# Reading a nanobody interface on a RelE/StbE-family toxin

The target is a small bacterial toxin, the mRNA interferase of a type II toxin-antitoxin system in the RelE/StbE family. The chemical problem is that its binding site is mixed. Basic side chains line a helix, greasy and aromatic ones sit on neighboring strands, and polar loops close the edge. A binder has to satisfy all three at once. The structures here are computed, and every effect on binding is a model's prediction, not a laboratory measurement.

Target sequence: MKSVHTRQFKKLFDRLPPHIQEIARRKFELFQTNPYHPSFHRRIIQSTAHLPYPHHEFRITREYRATCFMDGDIHVWVFIGSHATFDQTY

The binder is a nanobody, numbered sequentially along the chain shown, so its numbers differ from standard antibody schemes.

Starting sequence: QVQLQESGGGLVQAGGSLRLSCATSTHTFAVLTMAWFRQAPGKEREFVAVLEAIRGRTDYANSVKNRFTISRDNAKNTVYLQMNSLKPEDTAVYYCAADYFNLEPRRADEYENWGQGTQVTVSS

Co-folded model of the target and the binder:
């Protein structure tokens, strides 16, 4: 599965608590084999549905989300953070 | 990398108007947060306006609020800054900046992608 991430995604990842960083890394390994695994609760974010490149929400934990948009078959990761920050952004 | 090119700067009398343009090179323009900053000689680059990609939310520096308007044309991959009621204090080099996502869009150090700048000079 092809993925890239923005510089902002990296900065947000580095701000995560260490135990959340570890969970996210394991979730990213799962993503490489199955980007639609049910545990992600993958969905299009409705506030972006009108865009040519809608954003997709992925659950990392109950309290943390990651988001991307698709450029062809490439996932471009743009956000990772708490659910509260996600709600303020989207 | 997103390449940005500003245009539309020039000399204008106080009270006049200008429209700046910032063209982008990316097919993913519609998901970019686009901002304008300006820098007067001897000063730090200061925030002017931002148009966020996700909700289309706009924000403006207090010094330009109600005089400047940021907008975009997705068909032309271009963001605009309409500047009305210009004052000599608006004299600066204006830069556009872009990123796909930015939680702190008022901060210049949070942007990786910048244009070359366009000079705006407002005479009294």
């Amino acid at each position: 599965m092809k993925s890239v991430h923005t510089r902002q995604f990296k900065k947000l990842f580095d701000r995560l608590p260490p135990h959340i960083q570890e969970i996210a890394r394991r979730k990213f390994e799962l993503f490489q084999t199955n980007p639609y695994h049910p545990s992600f609760h993958r969905r299009i974010i409705q506030s972006t549905a009108h865009l040519p490149y809608p954003h997709h929400e992925f659950r990392i934990t109950r309290e943390y989300r990651a988001t991307c948009f698709m450029d062809g078959d490439i996932h471009v990761w743009v956000f990772i953070g708490s659910h509260a920050t996600f709600d303020q952004t989207y | 990398q997103v390449q940005l090119q500003e245009s539309g700067g020039g000399l204008v009398q106080a009270g006049g108007s200008l429209r700046l343009s910032c063209a982008t090179s990316t097919h993913t323009f519609a998901v970019l947060t686009m901002a304008w900053f300006r820098q007067a000689p001897g000063k730090e680059r200061e925030f002017v306006a931002v148009l966020e990609a996700i909700r289309g939310r706009t924000d403006y520096a207090n010094s330009v609020k109600n005089r400047f308007t940021i907008s975009r044309d997705n068909a032309k991959n271009t963001v605009y800054l309409q500047m009305n009621s210009l004052k000599p204090e608006d004299t600066a080099v204006y830069y556009c900046a872009a990123d796909y996502f930015n939680l702190e869009p008022r901060r210049a150090d949070e942007y990786e992608n910048w244009g070359q700048g366009t000079q705006v000079t407002v005479s009294s």

In the starting model, CDR3 does most of the work. The binder's F101 sits among the target's L12, V78, F79, T89 and Y90, while its E110 forms a salt bridge with the target's K11. CDR1 covers the target's P52, Y53 and F69, and CDR2 reaches T48, H55 and Y90. Each mutant below is built on the parent sequence, meaning the best design so far.

## 1. F101I with E112Q

Both replacements are in CDR3. F101 fills the greasy pocket just described, and E112 lies against the target's R7. In comparison to the parent sequence, the mutant carrying F101I and E112Q shows a predicted gain in affinity for the target. I101 keeps every pocket contact except L12, and Q112 still lies against R7. Nearby, D109's backbone now hydrogen-bonds to K11 and E110 pairs with R15. Isoleucine probably suits the pocket because it is greasy yet compact, but the pair is not separated here. Both replacements enter the parent sequence.

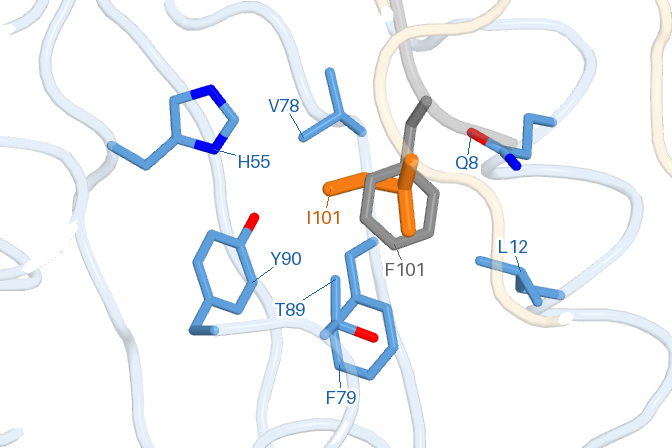
F101I in close-up, with the old side chain in gray, the new one in orange and target residues including V78, F79 and Y90 in blue. Only one of the repeated predictions is pictured each time, with dashes for its possible hydrogen bonds; only those that persist from model to model count as bonds in the text.

## 2. T28R, I101G and N102D

In CDR1, T28 touches the target's Y53 and F69. In CDR3, I101 packs against V78, F79, T89 and Y90, while N102 has no steady partner. What is modeled in this case is the triple replacement, and it appears to impair binding to the target. The model does not settle on a reliable arrangement, so new contacts cannot be read. Glycine has no side chain to fill the greasy pocket, which is a likely part of the cost. The parent stands.

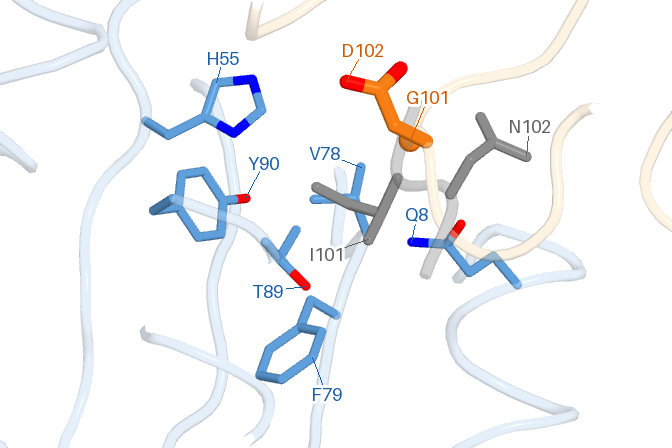
I101G and N102D beside the target's Q8, V78, F79 and Y90.

## 3. T28F with I101Y

The same two contact positions change again, this time to aromatic residues: T28 over Y53 and F69, and I101 in the V78, F79, T89 and Y90 pocket. T28F with I101Y on the target: probable severe impairment. The predicted pose is too uncertain to interpret. Tyrosine is bulkier than isoleucine and carries a polar hydroxyl, so it may fit the pocket poorly, though T28F could share the blame. The parent is unchanged.

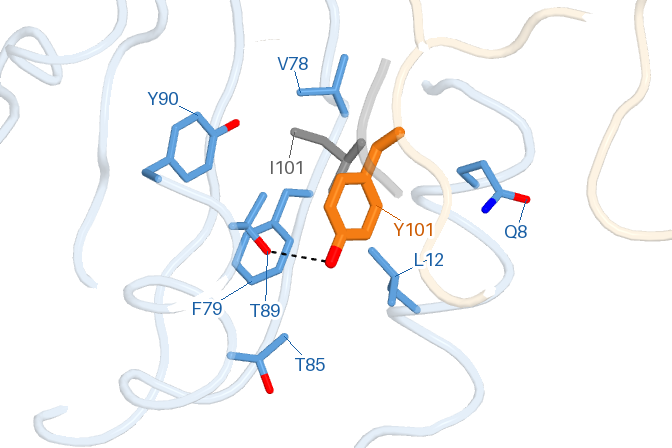
I101Y beside the target's L12, V78, F79 and Y90.

## 4. I101M with N102L

I101 is replaced by another flexible, greasy residue, and its neighbor N102, which has no steady contact, becomes leucine. Our calculations indicate that I101M with N102L is neutral toward complex formation with the target. M101 keeps all four pocket contacts and L102 gains one with Q8, while D109's backbone loses its bond to K11. Methionine is probably tolerated because it is also unbranched by rings and nonpolar. The parent stays as it was.

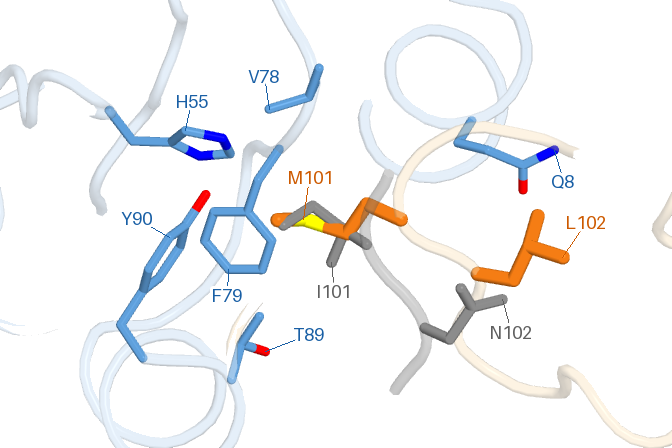
I101M and N102L beside the target's Q8, V78, F79 and Y90.

## 5. A30S, N102Q and N113Q

A30 in CDR1 rests on the target's P52. N102 and N113 in CDR3 have no steady contact. Bearing these three substitutions, the binder is predicted to bind the target with unchanged strength. S30 still rests on P52, and neither glutamine finds a lasting partner. The changes are mild in size and polarity, which fits the flat result. None is carried forward.

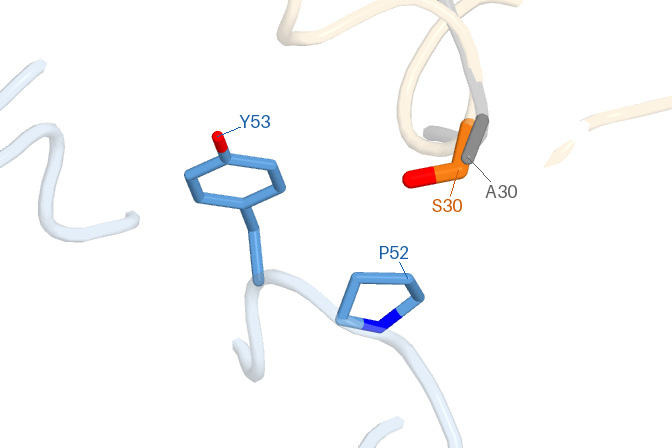
A30S beside the target's P52 and Y53.

## 6. D109Y with E110Y

These CDR3 neighbors face the target's basic helix: D109's backbone hydrogen-bonds to K11, and E110 forms a salt bridge with R15. In comparison to the parent sequence, the mutant carrying D109Y and E110Y shows a predicted loss of affinity for the target. Y109 keeps the backbone bond and adds packing on K11, while Y110 packs on K11 and hydrogen-bonds to R15. The new contacts do not make up the difference, probably because two negative charges have left a basic surface. The parent stands.

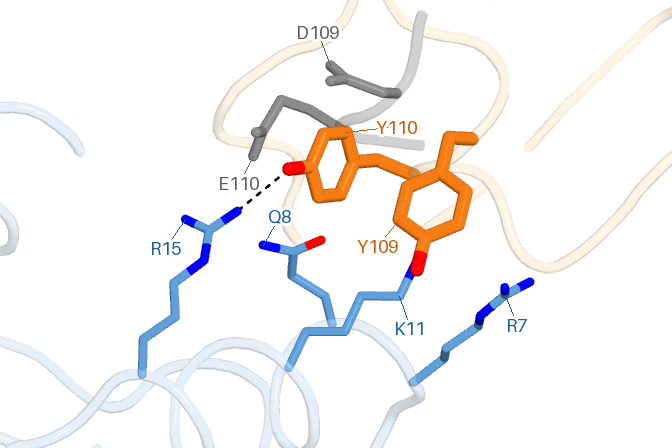
D109Y and E110Y beside the target's R7, Q8, K11 and R15.

## 7. I54K with D99G

I54 in CDR2 packs on the target's T48 and Y90. D99 in CDR3 makes only slight contact with Q8. What is modeled in this case is I54K with D99G, and it appears to impair binding to the target severely. No trustworthy pose emerges to show where K54 goes. Putting a charge where a greasy side chain was packed is a plausible cause, but D99G also removes a negative charge, and the two are not tested apart. The parent is kept.

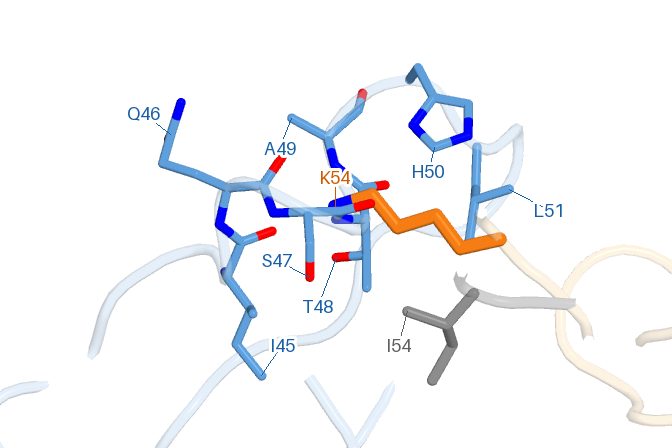
I54K laid onto the earlier design's pose, near the target's S47, T48 and H50.

## 8. R55K, Q112F and N113M

R55 in CDR2 hydrogen-bonds to the target's backbone at D87 and Y90. In CDR3, Q112 packs on R7 and N113 is free of steady contact. R55K, Q112F and N113M on the target: probable wash. K55 bonds instead to the backbone of Q88 and packs on Y90, F112 stays against R7, and M113 touches nothing steadily. Lysine keeps arginine's positive charge, which may be why the change is tolerated. The parent does not change.

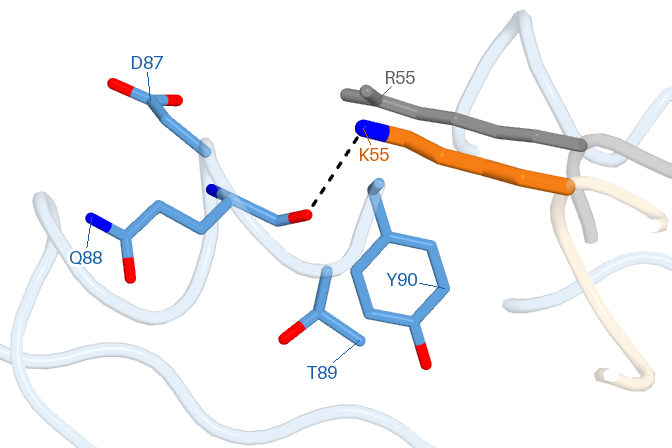
R55K beside the target's D87, Q88 and Y90.

## 9. T28I, D109Q and E110D

T28 touches Y53 and F69, D109's backbone bonds to K11, and E110 pairs with R15. Our calculations indicate that this triple replacement is neutral toward complex formation with the target. I28 keeps only F69, Q109 loses its steady contact, and D110 forms a salt bridge with K11. Elsewhere, the binder's E104 picks up R15. An acid still faces the basic helix, which may help hold the balance. The parent remains in place.

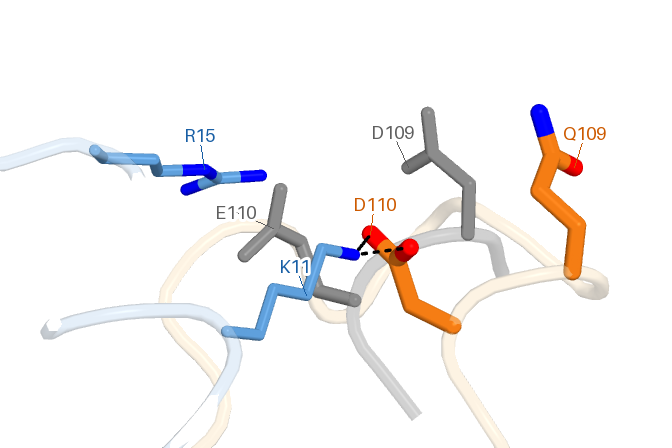
D109Q and E110D beside the target's K11 and R15.

## 10. E110D

Here the shorter acid is tested alone, replacing the E110 that pairs with R15. Bearing the E110D substitution, the binder is predicted to bind the target more strongly. Yet D110 comes only lightly against Q8 and K11, and the salt bridge with R15 is gone, so the contacts do not explain the gain. As a single replacement, it does earn the credit, and D110 joins the parent sequence.

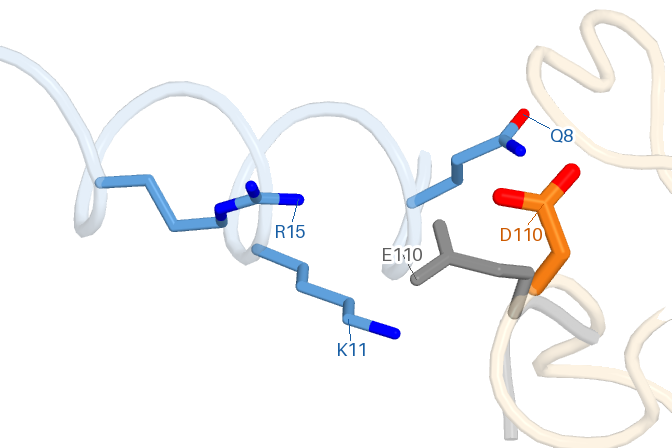
E110D beside the target's Q8, K11 and R15.

## 11. F29S, A30G and V31D

Three adjacent CDR1 residues change. F29 has no steady contact, A30 rests on P52, and V31 packs on the target's L51, Y53 and F69. In comparison to the parent sequence, the mutant carrying F29S, A30G and V31D shows a predicted gain in affinity for the target. D31 keeps only L51, G30 grazes the same residue, and S29 touches nothing steadily. N102 gains a hydrogen bond to Q8, but H27 loses its bond to D71. This mixed ledger does not account for the result. All three replacements are carried forward together.

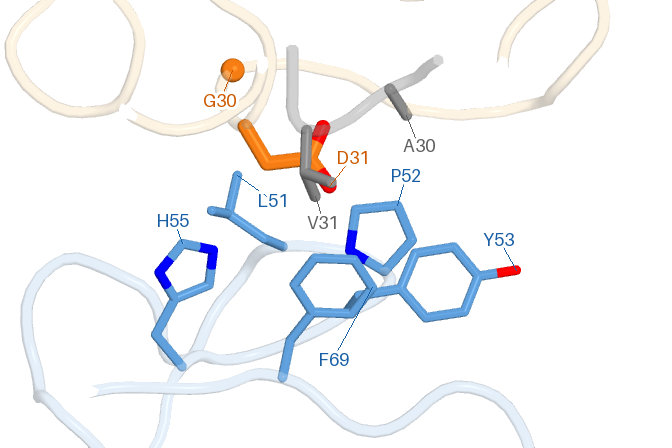
A30G and V31D beside the target's L51, P52, Y53 and H55.

## 12. G56T with N102T

G56 in CDR2 has no steady contact, and N102 in CDR3 hydrogen-bonds to Q8. What is modeled in this case is G56T with N102T, and it appears to enhance binding to the target greatly. T56 just reaches H50, and T102 has no steady partner. Farther off, Q1 now packs on R7 and H27 regains its bond to D71, while R55 and R57 lose backbone bonds. These shifts seem too modest to explain so large an effect, and the credit cannot be divided. Both threonines enter the parent.

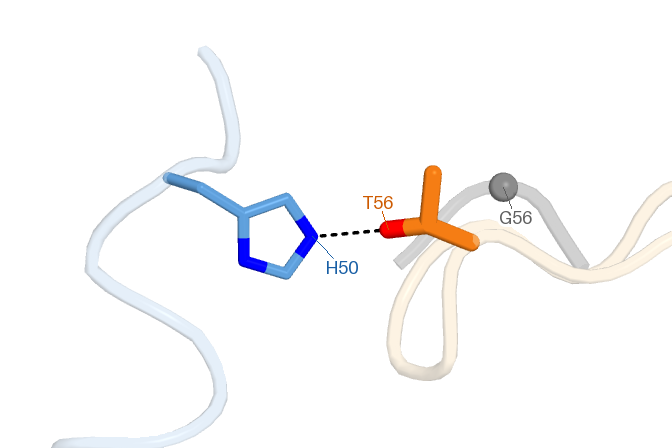
G56T beside the target's H50, with the old binder laid onto the new pose.

## 13. D31L with I101F

In the current parent, D31 packs on L51 and Y53 and hydrogen-bonds to both H55 and the backbone of Y53. I101 fills its usual pocket, and its backbone bonds to Q8. D31L with I101F on the target: probable severe impairment. L31 makes no steady contact. F101 reaches L12 but loses Y90 and the bond to Q8. Leucine's side chain cannot form hydrogen bonds, a likely part of the cost. The parent stands.

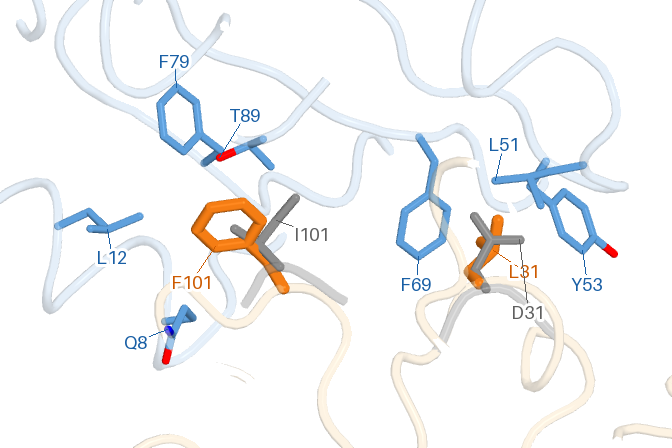
D31L and I101F beside the target's L51, Y53, L12 and F79.

## 14. D31I, R55Q and Y100L

One residue changes in each CDR: D31 with its bonds to Y53 and H55, R55 bonded to the backbone of Q88, and Y100 packed on T6, F69 and V78. Our calculations indicate that this triple replacement strongly disfavors complex formation with the target. The modelled interface is too ill-defined to give new contacts. The mutant gives up an acid, a positive charge and an aromatic ring at once, and their shares cannot be told apart. The parent is retained.

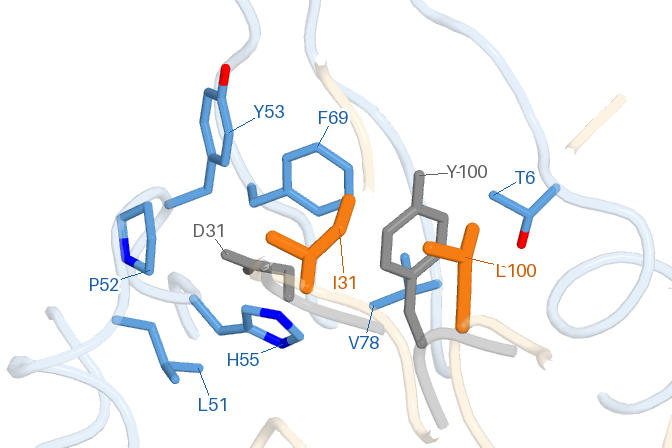
D31I and Y100L beside the target's Y53, H55, F69 and V78.

## 15. I101F

This mutant tests phenylalanine alone at the pocket position, where I101 touches V78, F79, T89 and Y90 and its backbone bonds to Q8. Bearing the I101F substitution, the binder is predicted to bind the target less strongly. F101 gains L12 but loses V78 and the bond to Q8. The larger ring probably fits this pocket less well. The loss is smaller than when D31L came along, which suggests that D31L carries a cost of its own. I101 stays.

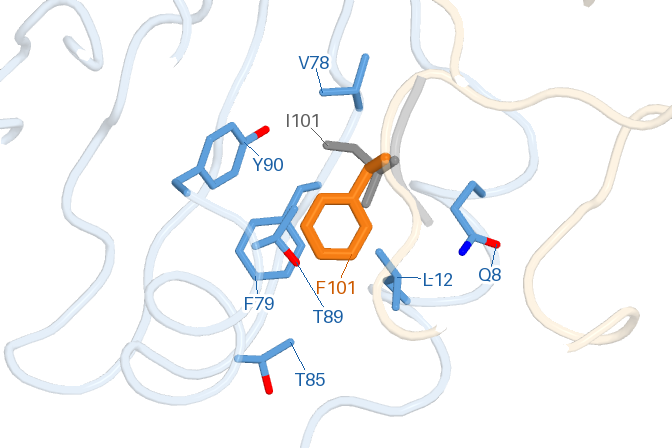
I101F beside the target's L12, V78, F79 and Y90.

## 16. D99A with D110H

D99 lightly touches Q8, and D110's backbone hydrogen-bonds to the same target residue. In comparison to the parent sequence, the mutant carrying D99A and D110H shows a predicted loss of affinity for the target. A99 has no steady contact and H110 only skims Q8. D109's backbone bond to K11 and Q112's contacts with R7 also vanish. Removing two acids near a basic helix is a likely reason. The parent holds.

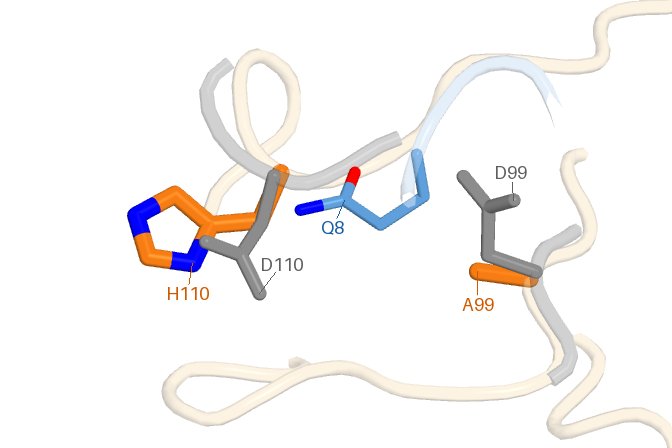
D99A and D110H beside the target's Q8.

## 17. D31L with Q112D

D31 holds Y53 and H55 as before. Q112 packs on R7 and Q8, bonding to R7 through its backbone and to Q8 through its side chain. What is modeled in this case is D31L with Q112D, and it appears to impair binding to the target severely. L31 packs on P52, Y53 and F69, and D112 forms a salt bridge with K11. Neither gain is enough, perhaps because the hydrogen bonds of D31 and Q112 are lost. The parent is unchanged.

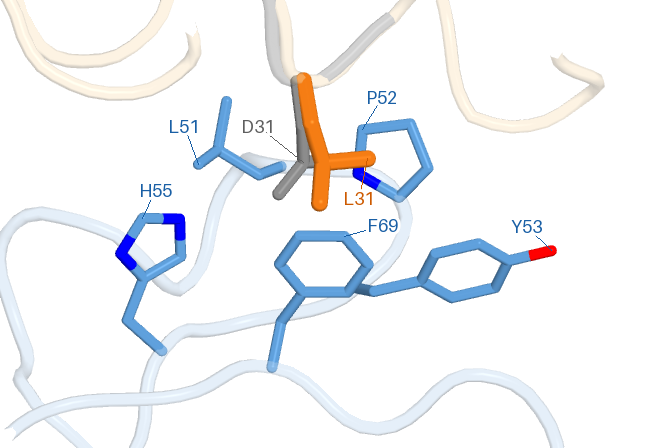
D31L beside the target's L51, Y53, H55 and F69.

## 18. G30R with D31V

G30 sits lightly against L51 and P52, next to D31 and its bonds to Y53 and H55. G30R with D31V on the target: probable severe impairment. R30 packs on and bonds to Y53 and forms a salt bridge with D71, but V31 has no steady contact and H27 loses D71. Valine's side chain cannot replace aspartate's hydrogen bonds, a likely contributor. The parent stands.

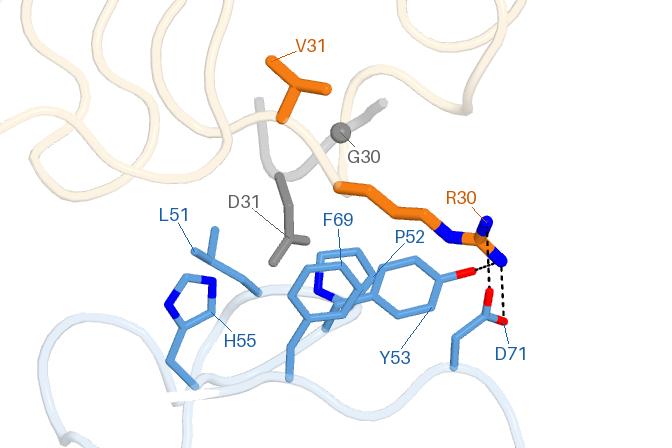
G30R and D31V beside the target's Y53, H55 and D71.

## The final design

The overall best is mutant 12, which carries F29S, A30G, V31D, G56T, F101I, N102T, E110D and E112Q. It is predicted to bind far more strongly than the starting design.

Final sequence: QVQLQESGGGLVQAGGSLRLSCATSTHTSGDLTMAWFRQAPGKEREFVAVLEAIRTRTDYANSVKNRFTISRDNAKNTVYLQMNSLKPEDTAVYYCAADYITLEPRRADDYQNWGQGTQVTVSS

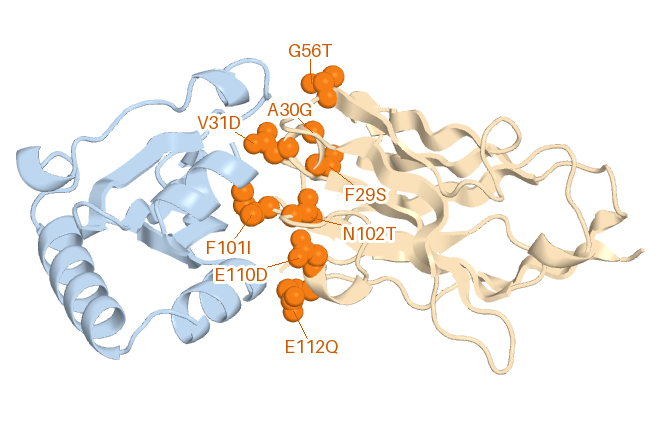
The whole final complex, with the target in pale blue, the binder in pale orange and the side chains that differ from the start as orange spheres.

## What this target wants from a binder

The predictions favor a compact, flexible, greasy side chain at binder position 101, facing V78, F79, T89 and Y90. Isoleucine does best and methionine appears tolerated. Phenylalanine alone costs affinity, and tyrosine and glycine do badly in combinations.

At position 31 they favor aspartate, which reaches Y53 and H55. Every mutant that swaps it for leucine, isoleucine or valine is predicted to be far worse, though always with a partner change. Beside it, a small residue at 30 seems safe.

Facing the basic helix of R7, K11 and R15, position 110 is best kept acidic, with aspartate ahead of glutamate. Tyrosine and histidine there accompany losses. Glutamine suits 112, where phenylalanine also passes, while aspartate appears only in a poor pair.

In CDR2, greasy I54 and a positive charge at 55 look worth keeping, and so does aromatic Y100 in CDR3, but each rests on combined changes. Threonine at 56 and 102 comes with the largest predicted gain, for reasons the contacts leave open. Above all, avoid trading a polar or charged partner for grease, or a snug greasy one for bulk or charge.